The target is the DeoR-like transcriptional repressor C-terminal sensor domain-containing protein from Sphingomonadaceae.

Target sequence: MNIGTTTEAVAANFVHHRNLMVVSNNLNVVDTLSDHQAMELVCVGGKVRTGDRAVVGALAMRFIENFRVDYALIGISAIDIDGSLLDFAIDEVEVSQTIIRNARKVILVADSSKVGRSAPVRVCGMDVIDFFVTDRIDDPNLRSTCERHGVSLIETSITC

Starting minibinder: MSEKEKDKKIVKYLAYGALLLIYAEVMGISAEELEKYLKENKEEREEPLKEFEDIPLKIMIYN

A model of the two together, with the target as the first chain:
Amino acid sequence: MNIGTTTEAVAANFVHHRNLMVVSNNLNVVDTLSDHQAMELVCVGGKVRTGDRAVVGALAMRFIENFRVDYALIGISAIDIDGSLLDFAIDEVEVSQTIIRNARKVILVADSSKVGRSAPVRVCGMDVIDFFVTDRIDDPNLRSTCERHGVSLIETSITC
Amino acid sequence: MSEKEKDKKIVKYLAYGALLLIYAEVMGISAEELEKYLKENKEEREEPLKEFEDIPLKIMIYN
């Protein structure tokens, strides 16, 4: 539920991957992976947004533009029922948008509690998402929107 | 189970699902096919994803 919790957990699962480049603006991801000798870990340069342990701003955006990656793994604060992906801070949204533009495929990871929540800044729509990993999708309009845009849904179950 | 414990389980399952997806994508199979393969070989593979750890990947992780 907190910013970065899910993406940090994904990062921890890569601790044994040997031929991996990770570029991240999330200082917790960098910290989790920093002792690994078998990966290329790149911490995005720029201004640290205190309290969030994230690097943001124009320098961060320019830094990210030097990379072309296979996958972007992104979290989000809110998913509107029309499929809009929303967040709170403009400077974080600008970084997210830059990361999305520099990845060949985009993976959204967000639990179902994000659906129907409110946040004022639009990151993108489902039209730029390739894969959506979530625990479940209860809203049929959201499911239809994802299907219309060709989003591959991965629903993990918590009941089994 | 508390809300906090449910949140932790959800996060763990999402993290595993994302990892599974990435490796399945690299292999050119579906995440469901990879998961089935891993479940059928669970007892022999205490490190089920080890054989994929050398596959070249470049990832940006945000948030």

All structures and binding outcomes here are computed, and none has been measured.

## Round 1: position 11

Changing V to K at position 11 leaves predicted affinity about as is, so the starting design remains the running best. Valine rests against target T5, while lysine also hydrogen-bonds to it and reaches T6. Binder D7 now sits near the like-charged target D111, which may offset that gain.

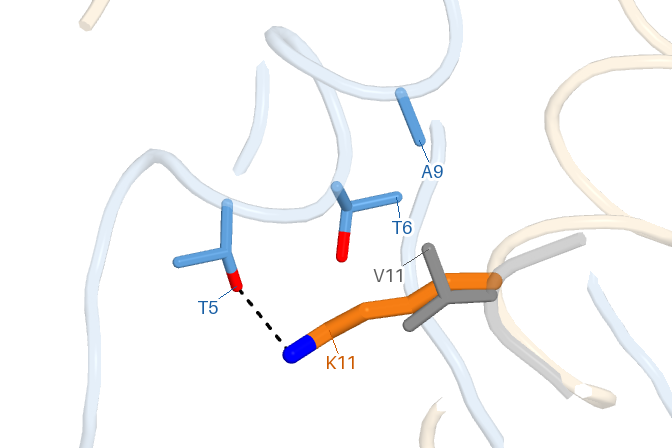
V to K at position 11 near target T5, T6 and A9, with the old side chain gray, the new one orange and target residues blue. Only one of the repeated predictions is pictured each time, with dashes for its possible hydrogen bonds; a bond that most other predictions lack is treated as absent in the text.

## Round 2: position 14

Given L to A at position 14, the variant is expected to fall short of the running best. This helical leucine nestles among target T6, V109 to D111 and V133 to D135. The variant cannot be placed reliably, perhaps because alanine gives up those contacts and offers nothing in exchange.

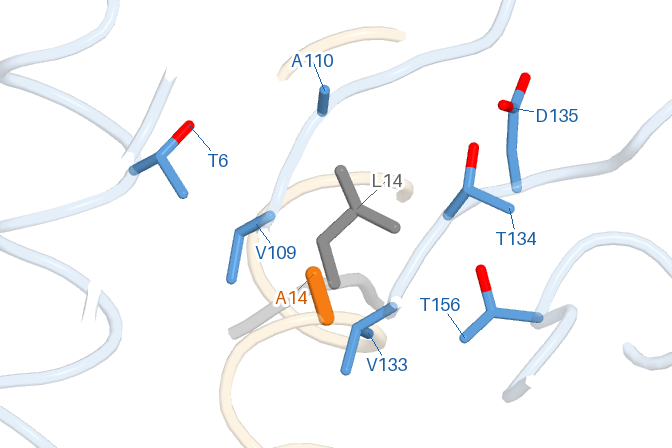
L to A at position 14, with target T6, V109, V133 and D135.

## Round 3: position 23

With Y to F at position 23, the model expects diminished binding. The tyrosine leans on target H17 and hydrogen-bonds to it. No dependable complex emerges, but since only the hydroxyl is removed, that bond probably matters.

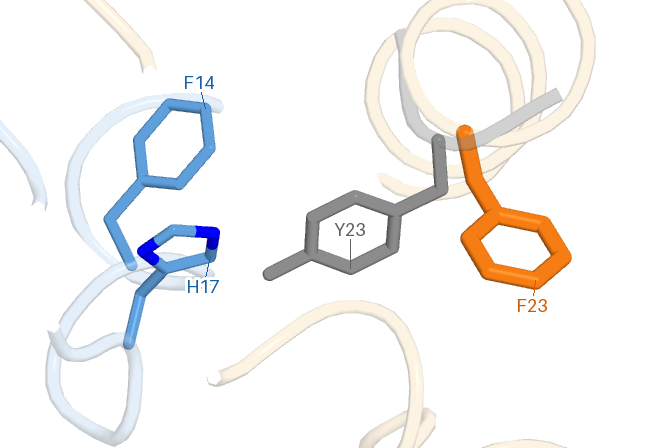
Y to F at position 23, with target F14 and H17.

## Round 4: positions 14, 54, 59 and 61

With L to V at position 14, D to Q at 54, I to Y at 59 and I to N at 61, predicted association deteriorates sharply. Binder D54 had a salt bridge to target R18, while the strand residues I59 and I61 covered hydrophobic surface including target F14, L20, V22 and L73. Charge, fit and hydrophobicity all change together, and the resulting structure is too uncertain to single out a cause.

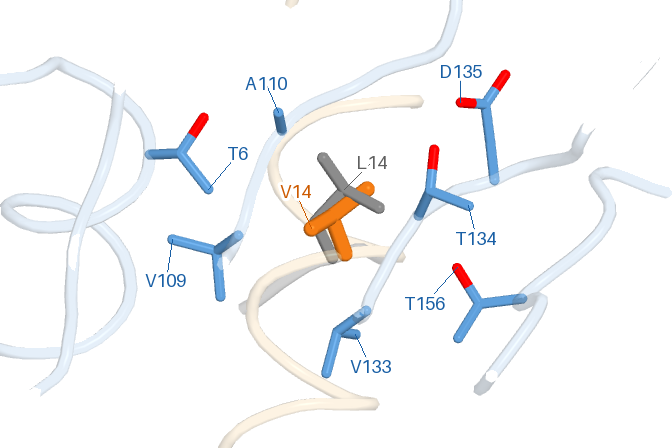
L to V at position 14, with target T6, V109, V133 and D135.

## Round 5: position 60

Changing M to A at position 60 leaves predicted affinity about the same and is not kept. Alanine loses methionine's contacts with target V23, I64, F67 and I99, but still touches V69 and keeps the backbone hydrogen bonds to Y71 and L73. Strand pairing seems to matter more here than side-chain bulk.

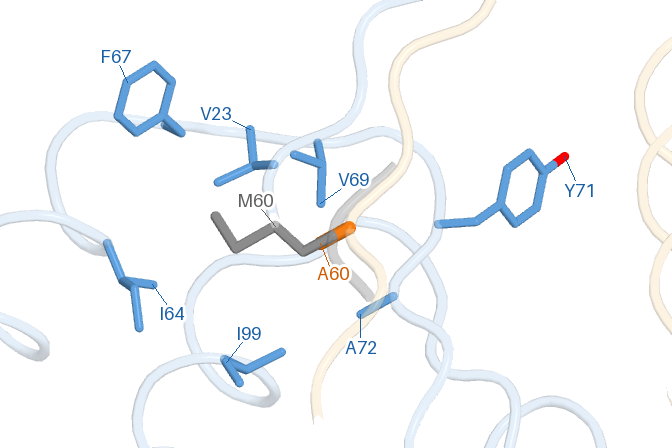
M to A at position 60, with target V23, I64, F67, V69 and I99.

## Round 6: position 53

Given E to A at position 53, the variant is expected to roughly equal the running best, which stays. This loop residue stops leaning on target H16 and H17, but its backbone still bonds to H17 and R18, which is apparently enough.

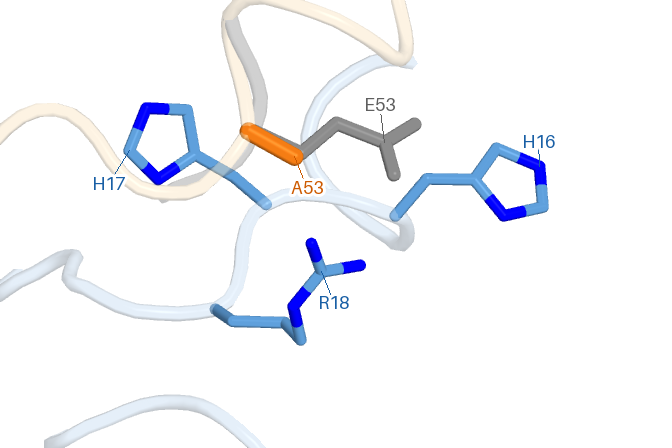
E to A at position 53, with target H16, H17 and R18.

## Round 7: positions 14 and 18

With L to V at position 14 and A to P at 18, the model expects weaker binding. Valine shortens the reach toward target V109 and V133, and proline may kink the helix where A18 met target V10. With no trustworthy structure, either could be responsible.

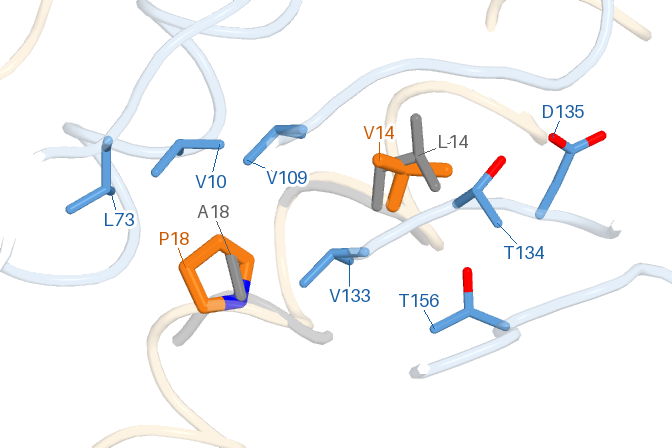
L to V at position 14 and A to P at 18, with target V10, V109 and V133.

## Round 8: position 62

With Y to N at position 62, predicted association improves, giving a new running best. Tyrosine lay against target I74, V95, S96 and I99. Asparagine keeps the I74 contact and the backbone pairing with L73, and hydrogen-bonds to S96 and the G75 backbone. Binder N63 also gains a bond to target E92. A small polar group seems to suit this spot just past the strand.

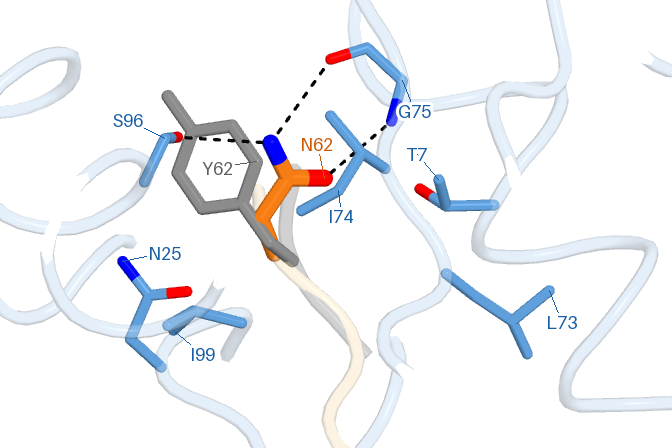
Y to N at position 62, with target L73, I74, G75 and S96.

## Round 9: positions 53 and 62

Changing E to G at position 53 and N to F at 62 weakens predicted affinity. Glycine loses the salt bridge and backbone pairing with target R18. Phenylalanine gives up the bonds to target G75 and S96 and moves beside V22 and L73, where binder I61 sat. That suggests the strand slips out of register, though neither mutation is tested alone.

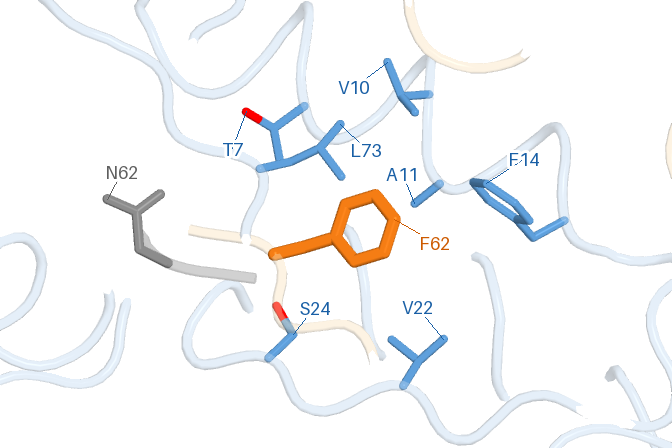
N to F at position 62, with the old binder laid onto the new pose, near target F14, V22 and L73.

## Round 10: positions 13, 21, 26 and 57

Given Y to V at position 13, L to V at 21, V to F at 26 and L to N at 57, the variant is expected to trail the running best. Binder V13 gains contact with target T156 and S157, V21 keeps its hydrophobic partners, and F26 still only grazes target Y71. Binder N57 stays strand-paired but loses leucine's contacts with target H17 and Y71, a plausible but unproven cause.

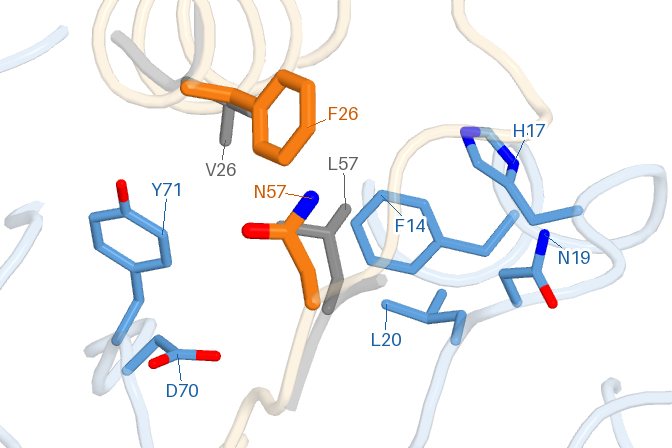
L to N at position 57 and V to F at 26, with target H17, N19 and Y71.

## Round 11: position 25

With E to D at position 25, the model expects improved binding, and this becomes the running best. Both acids form a salt bridge with target K105, hydrogen-bond to Y71 and touch F131. Aspartate also nestles against K105, so the shorter chain may hold the same interactions more snugly.

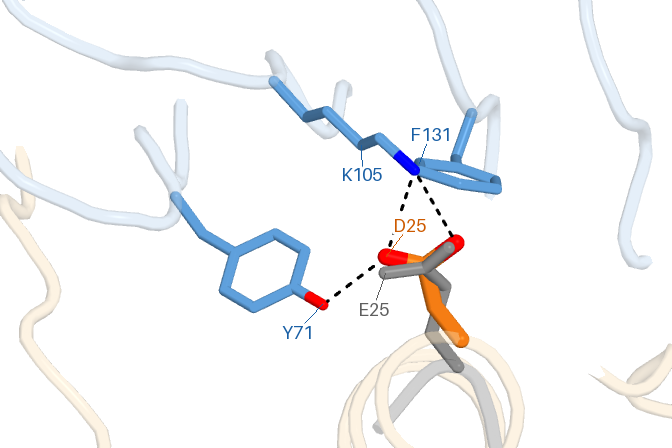
E to D at position 25, with target Y71, K105 and F131.

## Round 12: position 56

With P to A at position 56, predicted association holds, and the running best is unchanged. Proline rests on target N19, which alanine only brushes. Binder K58 gains a salt bridge with target D70, possibly compensating.

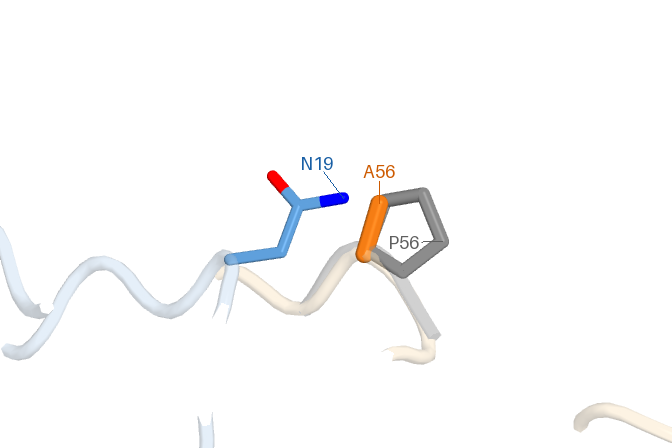
P to A at position 56, with target N19.

## Round 13: position 63

Changing N to A at position 63 leaves predicted affinity much as is and is not carried forward. The last residue loses its hydrogen bond to target E92 but keeps its backbone bond to N25 and contacts with N26 and A54. The E92 bond looks dispensable.

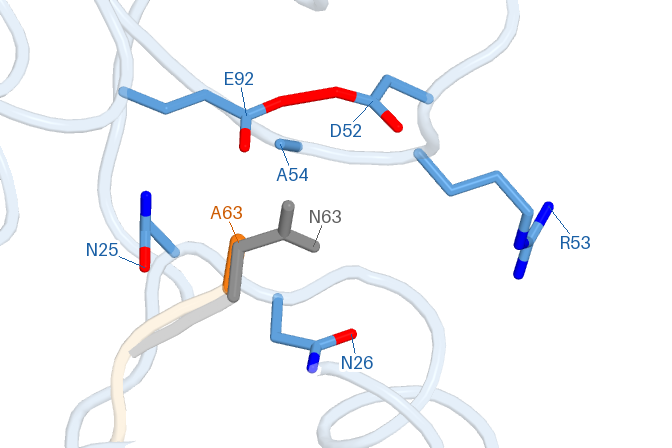
N to A at position 63, with target N25, N26, A54 and E92.

## Round 14: positions 8, 13, 14 and 61

Given K to E at position 8, Y to R at 13, L to N at 14 and I to L at 61, the variant is expected to surpass the running best, and it takes over. Position 8 has no lasting target contact either way. Binder R13 lies along target T156, S157 and C160, where tyrosine only skimmed T156. Binder N14 trades much of leucine's packing for hydrogen bonds to target T156 and the D135 backbone, which alanine and valine side chains cannot make. Binder L61 stays strand-paired, exchanging target A11, V22 and V29 for V10. The credit belongs to the set.

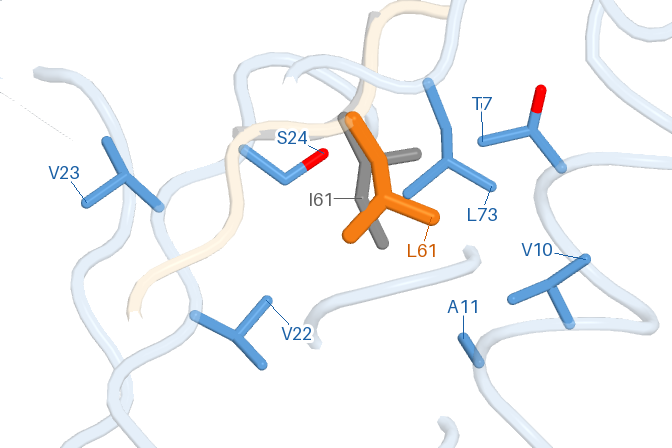
I to L at position 61, with target T7, V10, V22 and L73.

## Round 15: position 11

With V to T at position 11, the model expects essentially unaltered binding, so valine stays. The similarly shaped threonine touches target T6 just as valine does, and its hydroxyl finds no target partner.

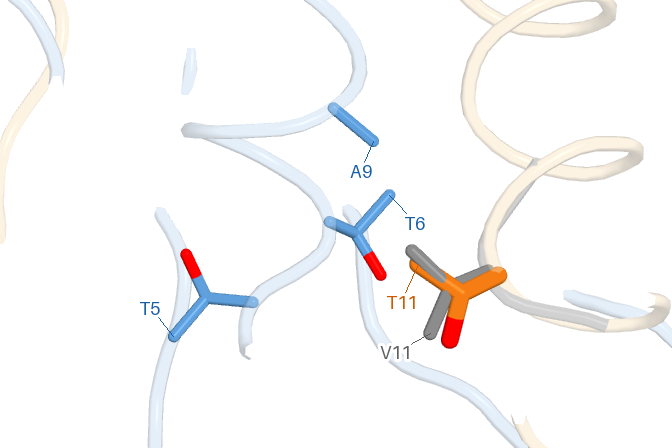
V to T at position 11, with target T5, T6 and A9.

## Round 16: positions 11 and 19

With V to K at position 11 and L to K at 19, predicted association improves, and both join the running best. Binder K11 shifts from target T6 to T5 and bonds to the G4 backbone. Binder K19 loses target V10 but keeps N13 and F14, adding a bond to the N13 backbone. Lysine's long stem can preserve packing while its tip reaches a carbonyl. K11 alone was neutral in round 1, which hints at K19, but the background has since changed.

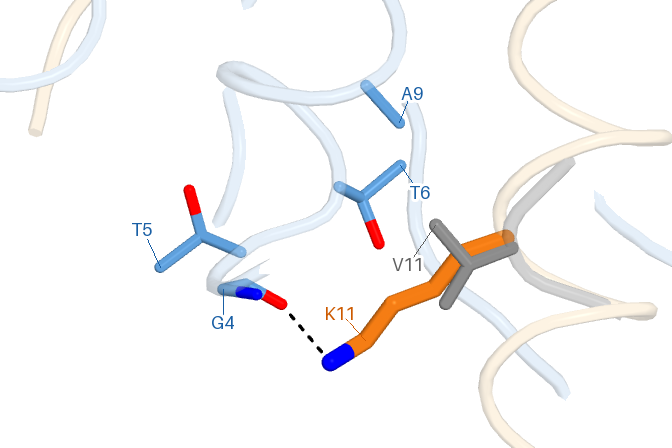
V to K at position 11, with target G4, T5 and T6.

## Round 17: positions 12 and 35

Changing K to E at position 12 and E to N at 35 leaves predicted affinity about level, so neither is kept. Position 12 is at the fringe of the interface before and after. Binder N35, on the second helix, adds a bond to the target T159 backbone, but binder E32 loses its hold on T159, perhaps an even trade.

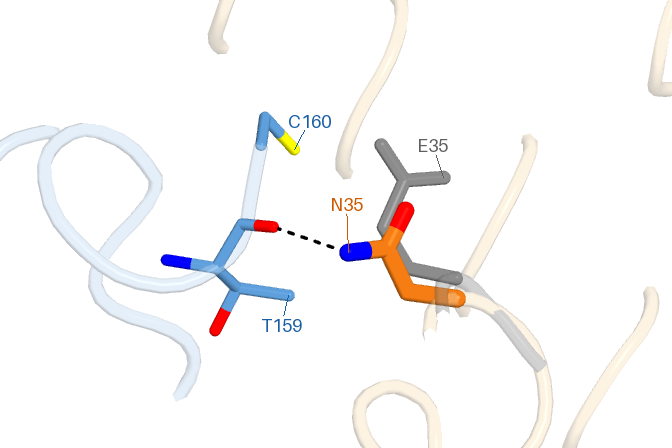
E to N at position 35, with target T159 and C160.

## The overall best

The best design comes from round 16 and is predicted to bind far better than the start, with a confidently modelled interface. It combines the mutations from rounds 8, 11, 14 and 16.

Final sequence: MSEKEKDEKIKKRNAYGAKLLIYADVMGISAEELEKYLKENKEEREEPLKEFEDIPLKIMLNN

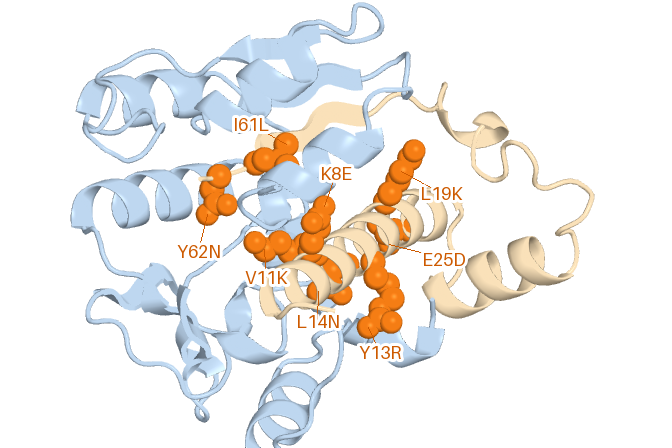
The final complex, with the target pale blue, the binder pale orange and side chains that differ from the start as orange spheres.

## What the predictions favor

The predictions favor a binder strand at positions 57 to 61, paired with target N19 to V23 on one side and D70 to L73 on the other. Hydrophobic side chains at binder 57, 59 and 61 persist in every improved design, while 60 tolerates alanine. At 62, asparagine is preferred over tyrosine. The preceding loop retains D54 against target R18, while 53 and 56 accept alanine, as does the terminal 63.

On the first helix, L21 and I22 cover the hydrophobic surface around target I107. The model prefers a tyrosine at 23 for target H17 and a short acid at 25 for target K105. Position 14 seems to need either leucine's bulk or asparagine's hydrogen bonds. R13, N14, K11 and K19 feature in the best design, though their gains come only in combinations.

Avoid alanine at 14 and phenylalanine at 23. Be wary too of valine at 14, proline at 18, glycine at 53, glutamine at 54, asparagine at 57 or 61, tyrosine at 59 and phenylalanine at 62, each seen only in combinations predicted to bind worse.